# Editing a minibinder against a Eucalyptus pectinesterase inhibitor domain-containing protein

The target was a pectinesterase inhibitor domain-containing protein from Eucalyptus.

Target sequence: MLNVTTAEAADTLSYIKALVKRKVDPAEAKPLEYCAGLYSPMARLTLPLAAKALIQGRYRFADYRLAEAAMQPPTCEGRFGGAVESPLTDRNVLAHDLCAVSMDIVNQLMKG

Starting binder sequence: MSALAKRLFKRLKKFIEKNKGNPKIINIFKKAVKKFLRKTKGKKDKDKRKFLRKLLKVIEKVQKSA

The two are predicted to dock like this:
């Protein structure tokens, strides 16, 4: 499950970078660059650390890293507020929901 | 969007098939999907519910063939 979540976060990062290259207006590009700064460590560090912890049976540590990752998509979405409609809403919802499903799986493992 | 949903479904189907030899993992994932489906009962979530039900059918098919 975490491999799927990590792959989706990486795809979203790539999508953000492609959108930034197409934007001439800094008012549209800056929120996208902010989101790239959230998704890059999420995909490259936070989610891989959660996956490593899960393999090691460190379920509480995996849960902590997943909660950290789960906050990044809503934080990205909130950067667009007001004047600029987010082009990332569907991807932010998806990334957050995948983290939430992953956390539920980890919680089930902790109880078992 | 449909293209995004199709890519995600393909990845999740591959995950399910890769883990078909581990009934504990498949059952845990099934429970998580059912919980998420229960939370998505609004009319604006119609496409999400359809996606989740289709995913449950894939899970159940793998469970029967395991």
């Amino acid at each position: 499950m975490l491999n799927v979540t990590t792959a989706e976060a990486a795809d979203t990062l790539s999508y953000i970078k492609a959108l930034v290259k197409r934007k001439v207006d800094p008012a549209e590009a800056k929120p996208l660059e902010y989101c790239a700064g959230l998704y890059s460590p999420m995909a490259r560090l936070t989610l891989p650390l959660a996956a490593k912890a899960l393999i090691q049976g460190r379920y509480r540590f995996a849960d902590y890293r997943l909660a950290e990752a789960a906050m990044q998509p809503p934080t990205c979405e909130g950067r667009f507020g007001g004047a600029v409609e987010s082009p990332l809403t569907d991807r932010n919802v998806l990334a957050h929901d995948l983290c939430a499903v992953s956390m539920d799986i980890v919680n089930q493992l902790m109880k078992g | 969007m449909s293209a995004l949903a199709k890519r995600l479904f393909k990845r999740l189907k591959k995950f399910i098939e890769k883990n078909k030899g581990n009934p504990k993992i498949i059952n845990i994932f099934k429970k998580a999907v059912k919980k998420f489906l229960r939370k998505t009962k609004g009319k604006k979530d119609k496409d999400k519910r359809k996606f989740l039900r289709k995913l449950l059918k894939v899970i159940e098919k793998v469970q029967k063939s395991a």

Every structure and binding effect described here was computed, and none was measured.

## 1. L4H and K64A

The binder edits L4H and K64A greatly increased predicted affinity over the starting design. In helix 1, L4 had rested against target D90, R91 and L94, whereas H4 lay against target E8 and R91 and hydrogen-bonded to both. A polar ring plausibly suited these charged neighbours better than leucine did.

Elsewhere, binder I25 reached target I105 and binder K48 formed a salt bridge with target D90, while binder R11 lost its bridges to target E8 and D11. Position 64, in helix 3, made no lasting contact, so H4 was the likelier contributor, though the edits were not separated. This variant became the running best.

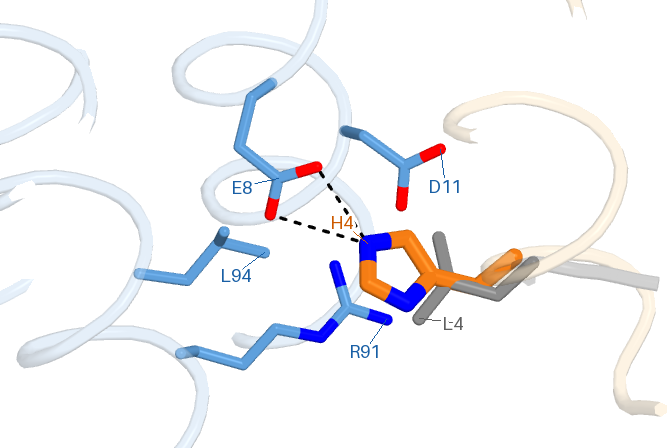
L4H with target E8, D11, R91 and L94, the old binder laid onto the new pose (old side chain gray, new orange, target residues blue). Only one of the repeated predictions is pictured each time, with dashes for its possible hydrogen bonds; the description keeps to bonds found in a majority of the models.

## 2. R7K and K54A

With R7K and K54A, the variant scored below the running best and was dropped. Lysine at position 7, in helix 1, kept the salt bridge to target D11, and position 54, in helix 3, had no regular target partner before or after. The contacts did not explain the decline.

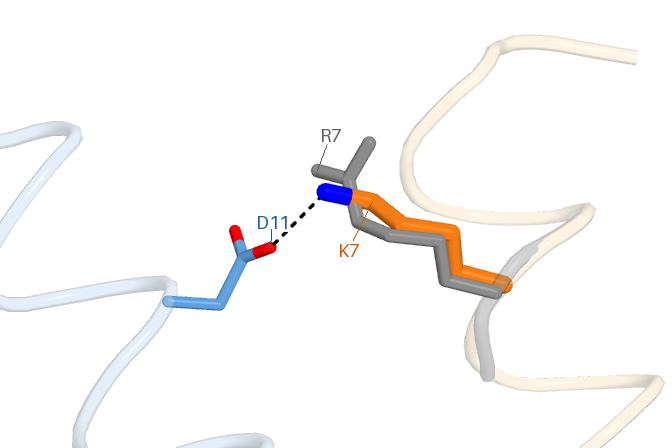
R7K beside target D11.

## 3. A32R and K48M

A32R with K48M left predicted affinity about the same. In helix 2, A32 had only grazed target V101; the longer R32 lay along target A100 and V101 and formed a salt bridge with D104. In helix 3, K48M exchanged a salt bridge to target D90 for packing against D90 and L94.

Meanwhile, binder H4 lost its hydrogen bond to target R91, and binder D45 came near target D90, another negative charge. These costs may have cancelled the gains, and the running best was unchanged.

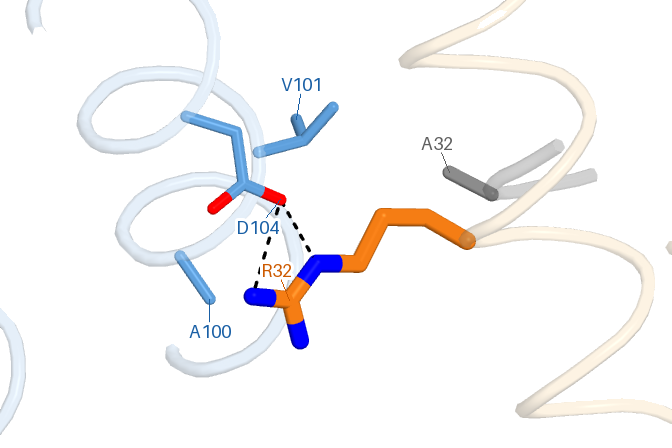
A32R with target A100, V101 and D104.

## 4. R7K and D45H

The calculation disfavored R7K combined with D45H, and neither edit was kept. Binder K7 again paired with target D11, while loop position 45 made no lasting contact as either residue. Two declines now shared R7K, suggesting that arginine's broad guanidinium group served this site better than lysine's amine, although R7K was not tested alone.

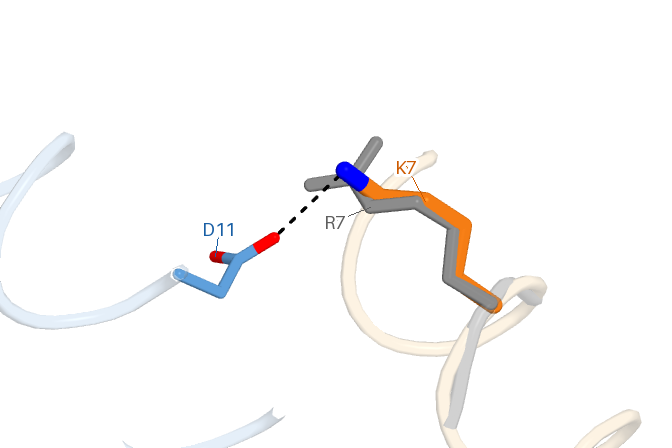
R7K in this variant, with target D11.

## 5. R7N and R11F

Predicted affinity fell sharply with R7N and R11F. In the running best, these helix 1 arginines had different jobs: R7 bridged to target D11, and R11 rested on target V4 and A7. The variant could not be placed reliably on the target, so its contacts were unknown. Removing two positive charges near the acidic target residues E8 and D11 was a plausible cause. Both edits were discarded.

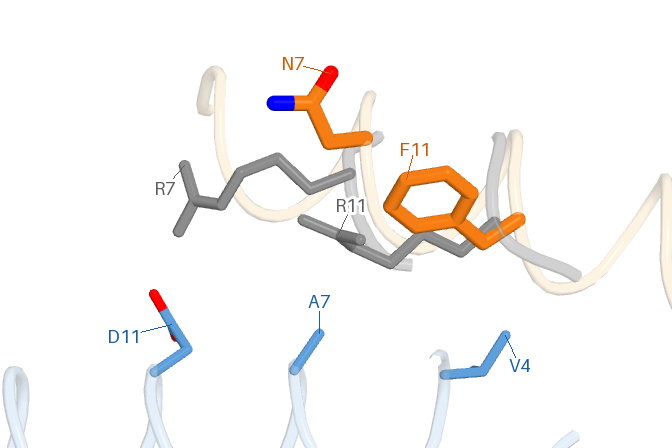
R7N and R11F with target V4, A7 and D11.

## 6. F36I and D45H

F36I and D45H strengthened the modelled interaction, giving a new running best. In helix 2, the smaller I36 kept phenylalanine's contact with target D97, and nearby binder A32 settled against target V101. Loop residue H45 only brushed target D90, and binder K48 lost its salt bridge to that aspartate.

Less bulk may have let helix 2 sit closer, and removing an acid near target D90 may have eased repulsion. Neither edit could be credited alone.

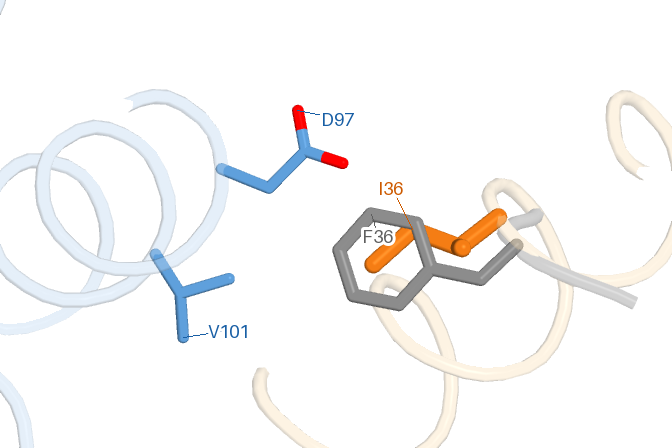
F36I with target D97 and V101.

## 7. A32R, K39R and K48M

The variant carrying A32R, K39R and K48M scored above the running best and replaced it. Where A32 had contacted only target V101, R32 stretched across target D97, A100 and V101, with salt bridges to D97 and D104. Further along helix 2, R39 also bridged to target D97, whereas K39 had lacked a regular partner. Binder K48 had just skimmed target V93; M48 lay against D90, V93 and L94.

Among other shifts, binder H4 lost its hydrogen bond to target R91, and binder L8 moved from target L94 to E8. Because A32R and K48M had together been neutral in variant 3, the gain probably depended on R39, on the I36 and H45 background, or on both.

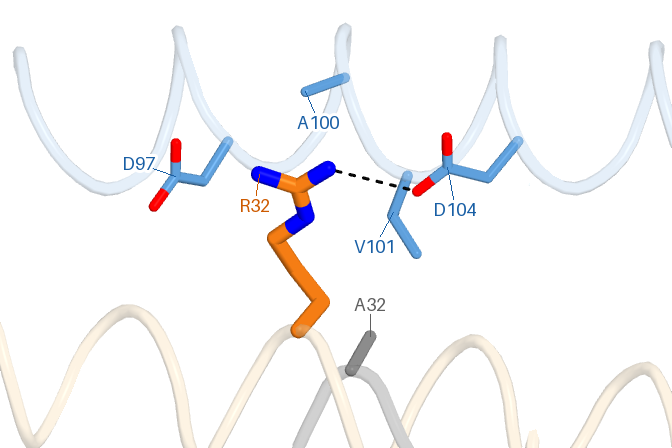
A32R with target D97, A100, V101 and D104.

## 8. R32F and I36H

The modelled interaction became much weaker with R32F and I36H, both in helix 2. Binder F32 contacted target D97, L98 and V101 but could not replace arginine's salt bridges to D97 and D104. Binder H36 reached further than I36, adding target V93 and L94 and a hydrogen bond to D97, while binder I28 lost target I105. The new contacts apparently did not make up for the lost charge pairing, though H36 may have carried its own cost. The running best stood.

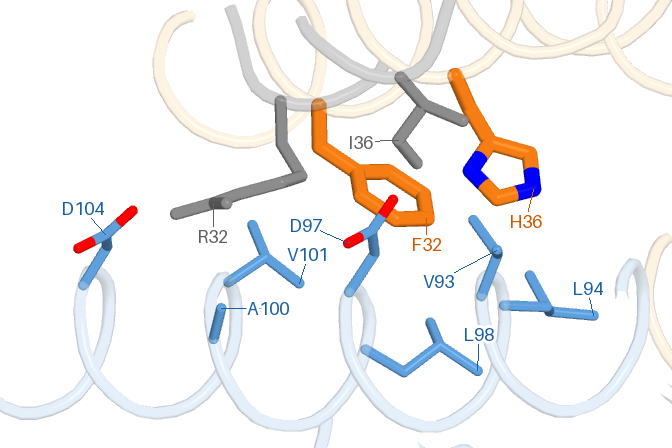
R32F and I36H with target V93, L94, D97, L98, A100, V101 and D104.

## 9. R7Y and R11Q

R7Y and R11Q were strongly disfavored by the calculation and were not kept. They removed the helix 1 arginines that had paired with target D11 and covered target V4 and A7, and no dependable binding geometry emerged. Different neutral replacements had fared similarly in variant 5, which pointed to a need for at least one of these arginines.

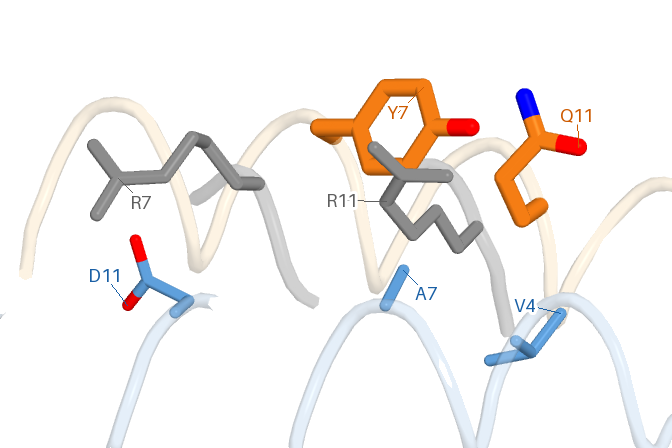
R7Y and R11Q with target V4, A7 and D11.

## 10. H4E and R7G

With H4E and R7G, the variant scored far below the running best and was set aside. Binder H4 had hydrogen-bonded to target E8, and binder R7 had bridged to target D11; after the edits, the binder's placement was uncertain. Glutamate could have repelled target E8, while glycine removed a positive charge and may have loosened helix 1.

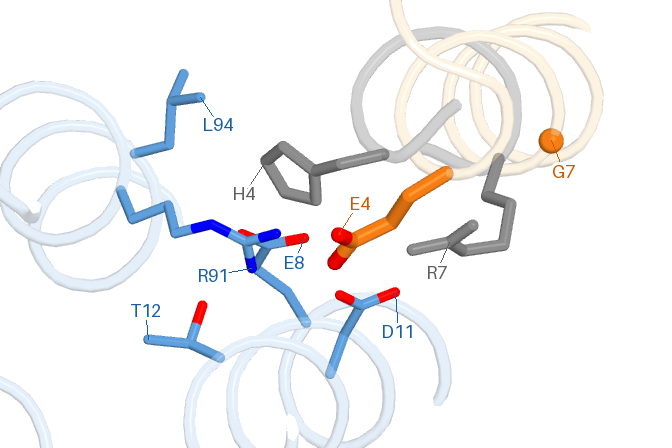
H4E and R7G laid onto the earlier design's pose, with target E8, D11, T12, R91 and L94.

## 11. G21D

G21D made little difference to predicted affinity and was not carried forward. This binder loop position had no lasting target contact as glycine or aspartate, so the added charge probably lay too far from the interface to matter.

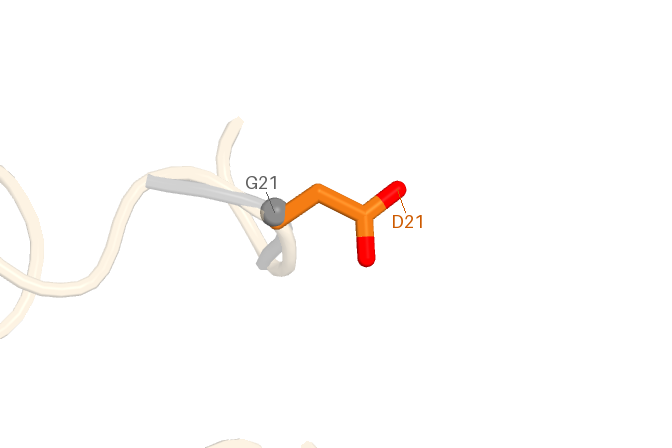
G21D, with no target residue close enough to be drawn.

## 12. H4Q and F29L

A large decrease in predicted affinity followed H4Q and F29L. Binder Q4 kept none of histidine's contacts with target E8 and R91, despite being able to form hydrogen bonds. In helix 2, F29 had lain against target M1 and V101, but L29 scarcely reached V101. The binder shifted on the target, and its R32 lost contact with target A100. Either ring, or both, may have helped hold the orientation. The running best retained both.

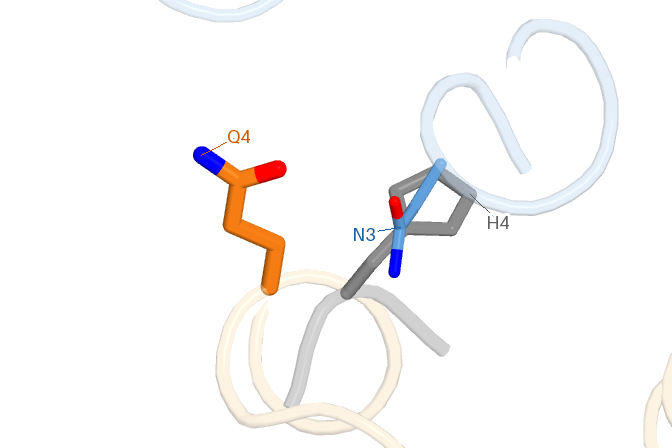
H4Q with target N3, the old binder laid onto the new pose.

## 13. F51M

The single edit F51M increased predicted affinity and was carried forward. In helix 3, F51 had made only glancing contact with target L94. M51 packed against that leucine, and binder L8 regained contact with it too. Flexible methionine probably fitted around this hydrophobic side chain more easily than a rigid ring could.

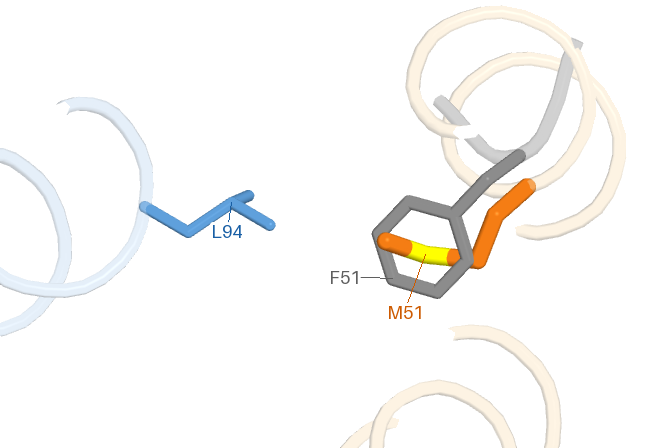
F51M beside target L94.

## 14. H4E and H45R

H4E together with H45R greatly weakened the modelled interaction, and the variant was dropped. In the running best, H4 hydrogen-bonded to target E8, and loop residue H45 now did so to target D90. The variant had no reliable docked position. Arginine might have been expected to suit target D90, so suspicion fell on the glutamate near target E8, shared with variant 10, though H45R could not be cleared.

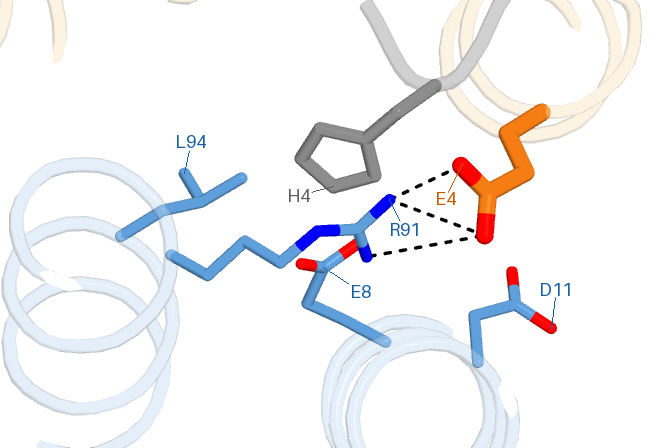
H4E with target E8, D11, R91 and L94.

## 15. L8R and R32F

The calculation heavily disfavored L8R with R32F, leaving the running best in place. Binder L8, in helix 1, had sat against target E8 and L94, and binder R32 had bridged target D97 and D104. The new arrangement was too uncertain to read. Placing a charge against hydrophobic target L94 may have been costly, as may losing those salt bridges, as in variant 8.

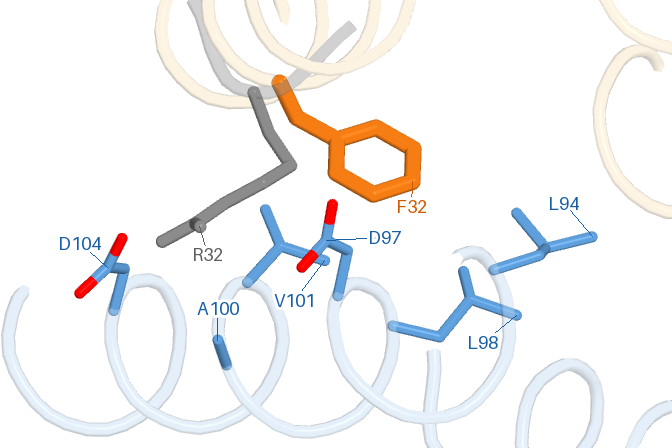
R32F with target L94, D97, L98, A100, V101 and D104.

## 16. H4W and R32E

The H4W and R32E variant scored far below the running best and was discarded. It gave no trustworthy model of the complex. Tryptophan may have been too bulky for histidine's place by target E8 and R91. At binder position 32, glutamate reversed the charge facing target D97 and D104, presumably turning attraction into repulsion.

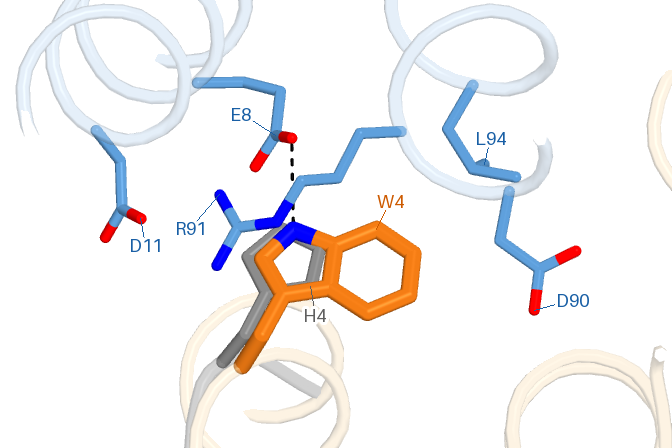
H4W with target E8, D11, D90, R91 and L94.

## 17. M48K

M48K, which restored the starting residue in helix 3, sharply decreased predicted affinity and was not kept. M48 had packed against target D90 and L94, whereas K48 found no stable partner, not even its earlier salt bridge to D90. Binder M51 also lost target L94, and binder R32 lost its packing against target D97. This single edit showed that M48 mattered in this background, perhaps partly by supporting neighbouring contacts.

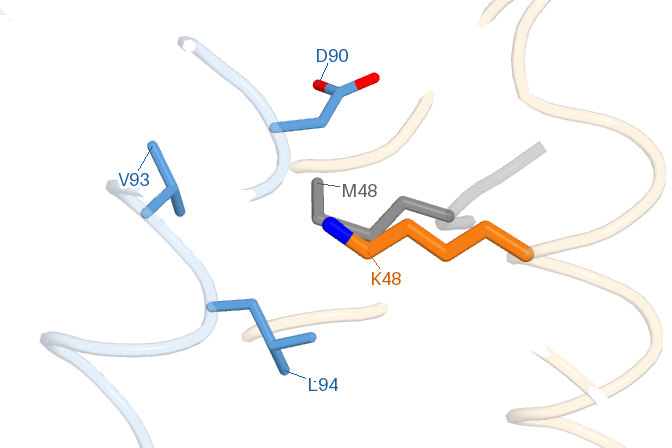
M48K with target D90, V93 and L94.

## The best design and what the predictions favored

Variant 13 was the best overall and scored far above the start. It carried L4H, A32R, F36I, K39R, D45H, K48M, F51M and K64A, and its interface was predicted with confidence.

Final binder sequence: MSAHAKRLFKRLKKFIEKNKGNPKIINIFKKRVKKILRRTKGKKHKDMRKMLRKLLKVIEKVQASA

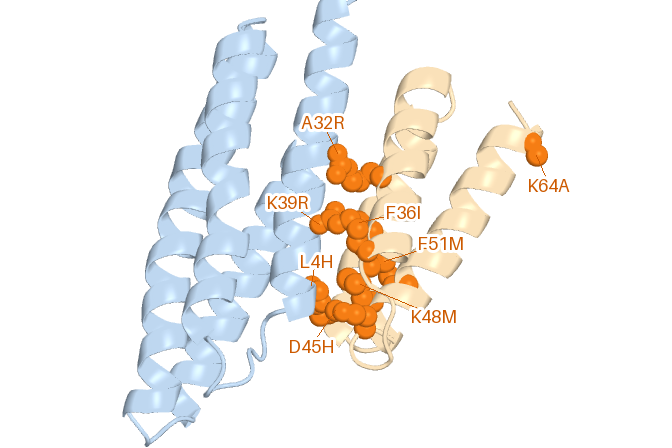
The whole final complex, with the target pale blue, the binder pale orange and side chains that differ from the start as orange spheres.

On binder helix 1, the predictions favored histidine at position 4, against target E8 and R91, and arginines at 7 and 11, facing target D11, V4 and A7. Hydrophobic binder L8 met target L94, while binder L12 and F15 covered target M1.

On helix 2, they favored arginines at 32 and 39 opposite the acidic patch of target D97 and D104, with isoleucine at 36. Binder I25, I28 and F29 supplied hydrophobic packing around target M1, V101 and I105. In the following loop, H45 hydrogen-bonded to target D90. On helix 3, flexible methionines at 48 and 51 were favored around target L94, the only preferences established by single edits.

The calculation disfavored lysine at binder position 48 in the final background. It also disfavored every variant that replaced binder H4, R7 or R32, including those placing glutamate near target acids, although each of these carried a second edit. Overall, the predictions favored meeting this target's acids with arginine or histidine and giving its L94 nonpolar side chains able to fit around it.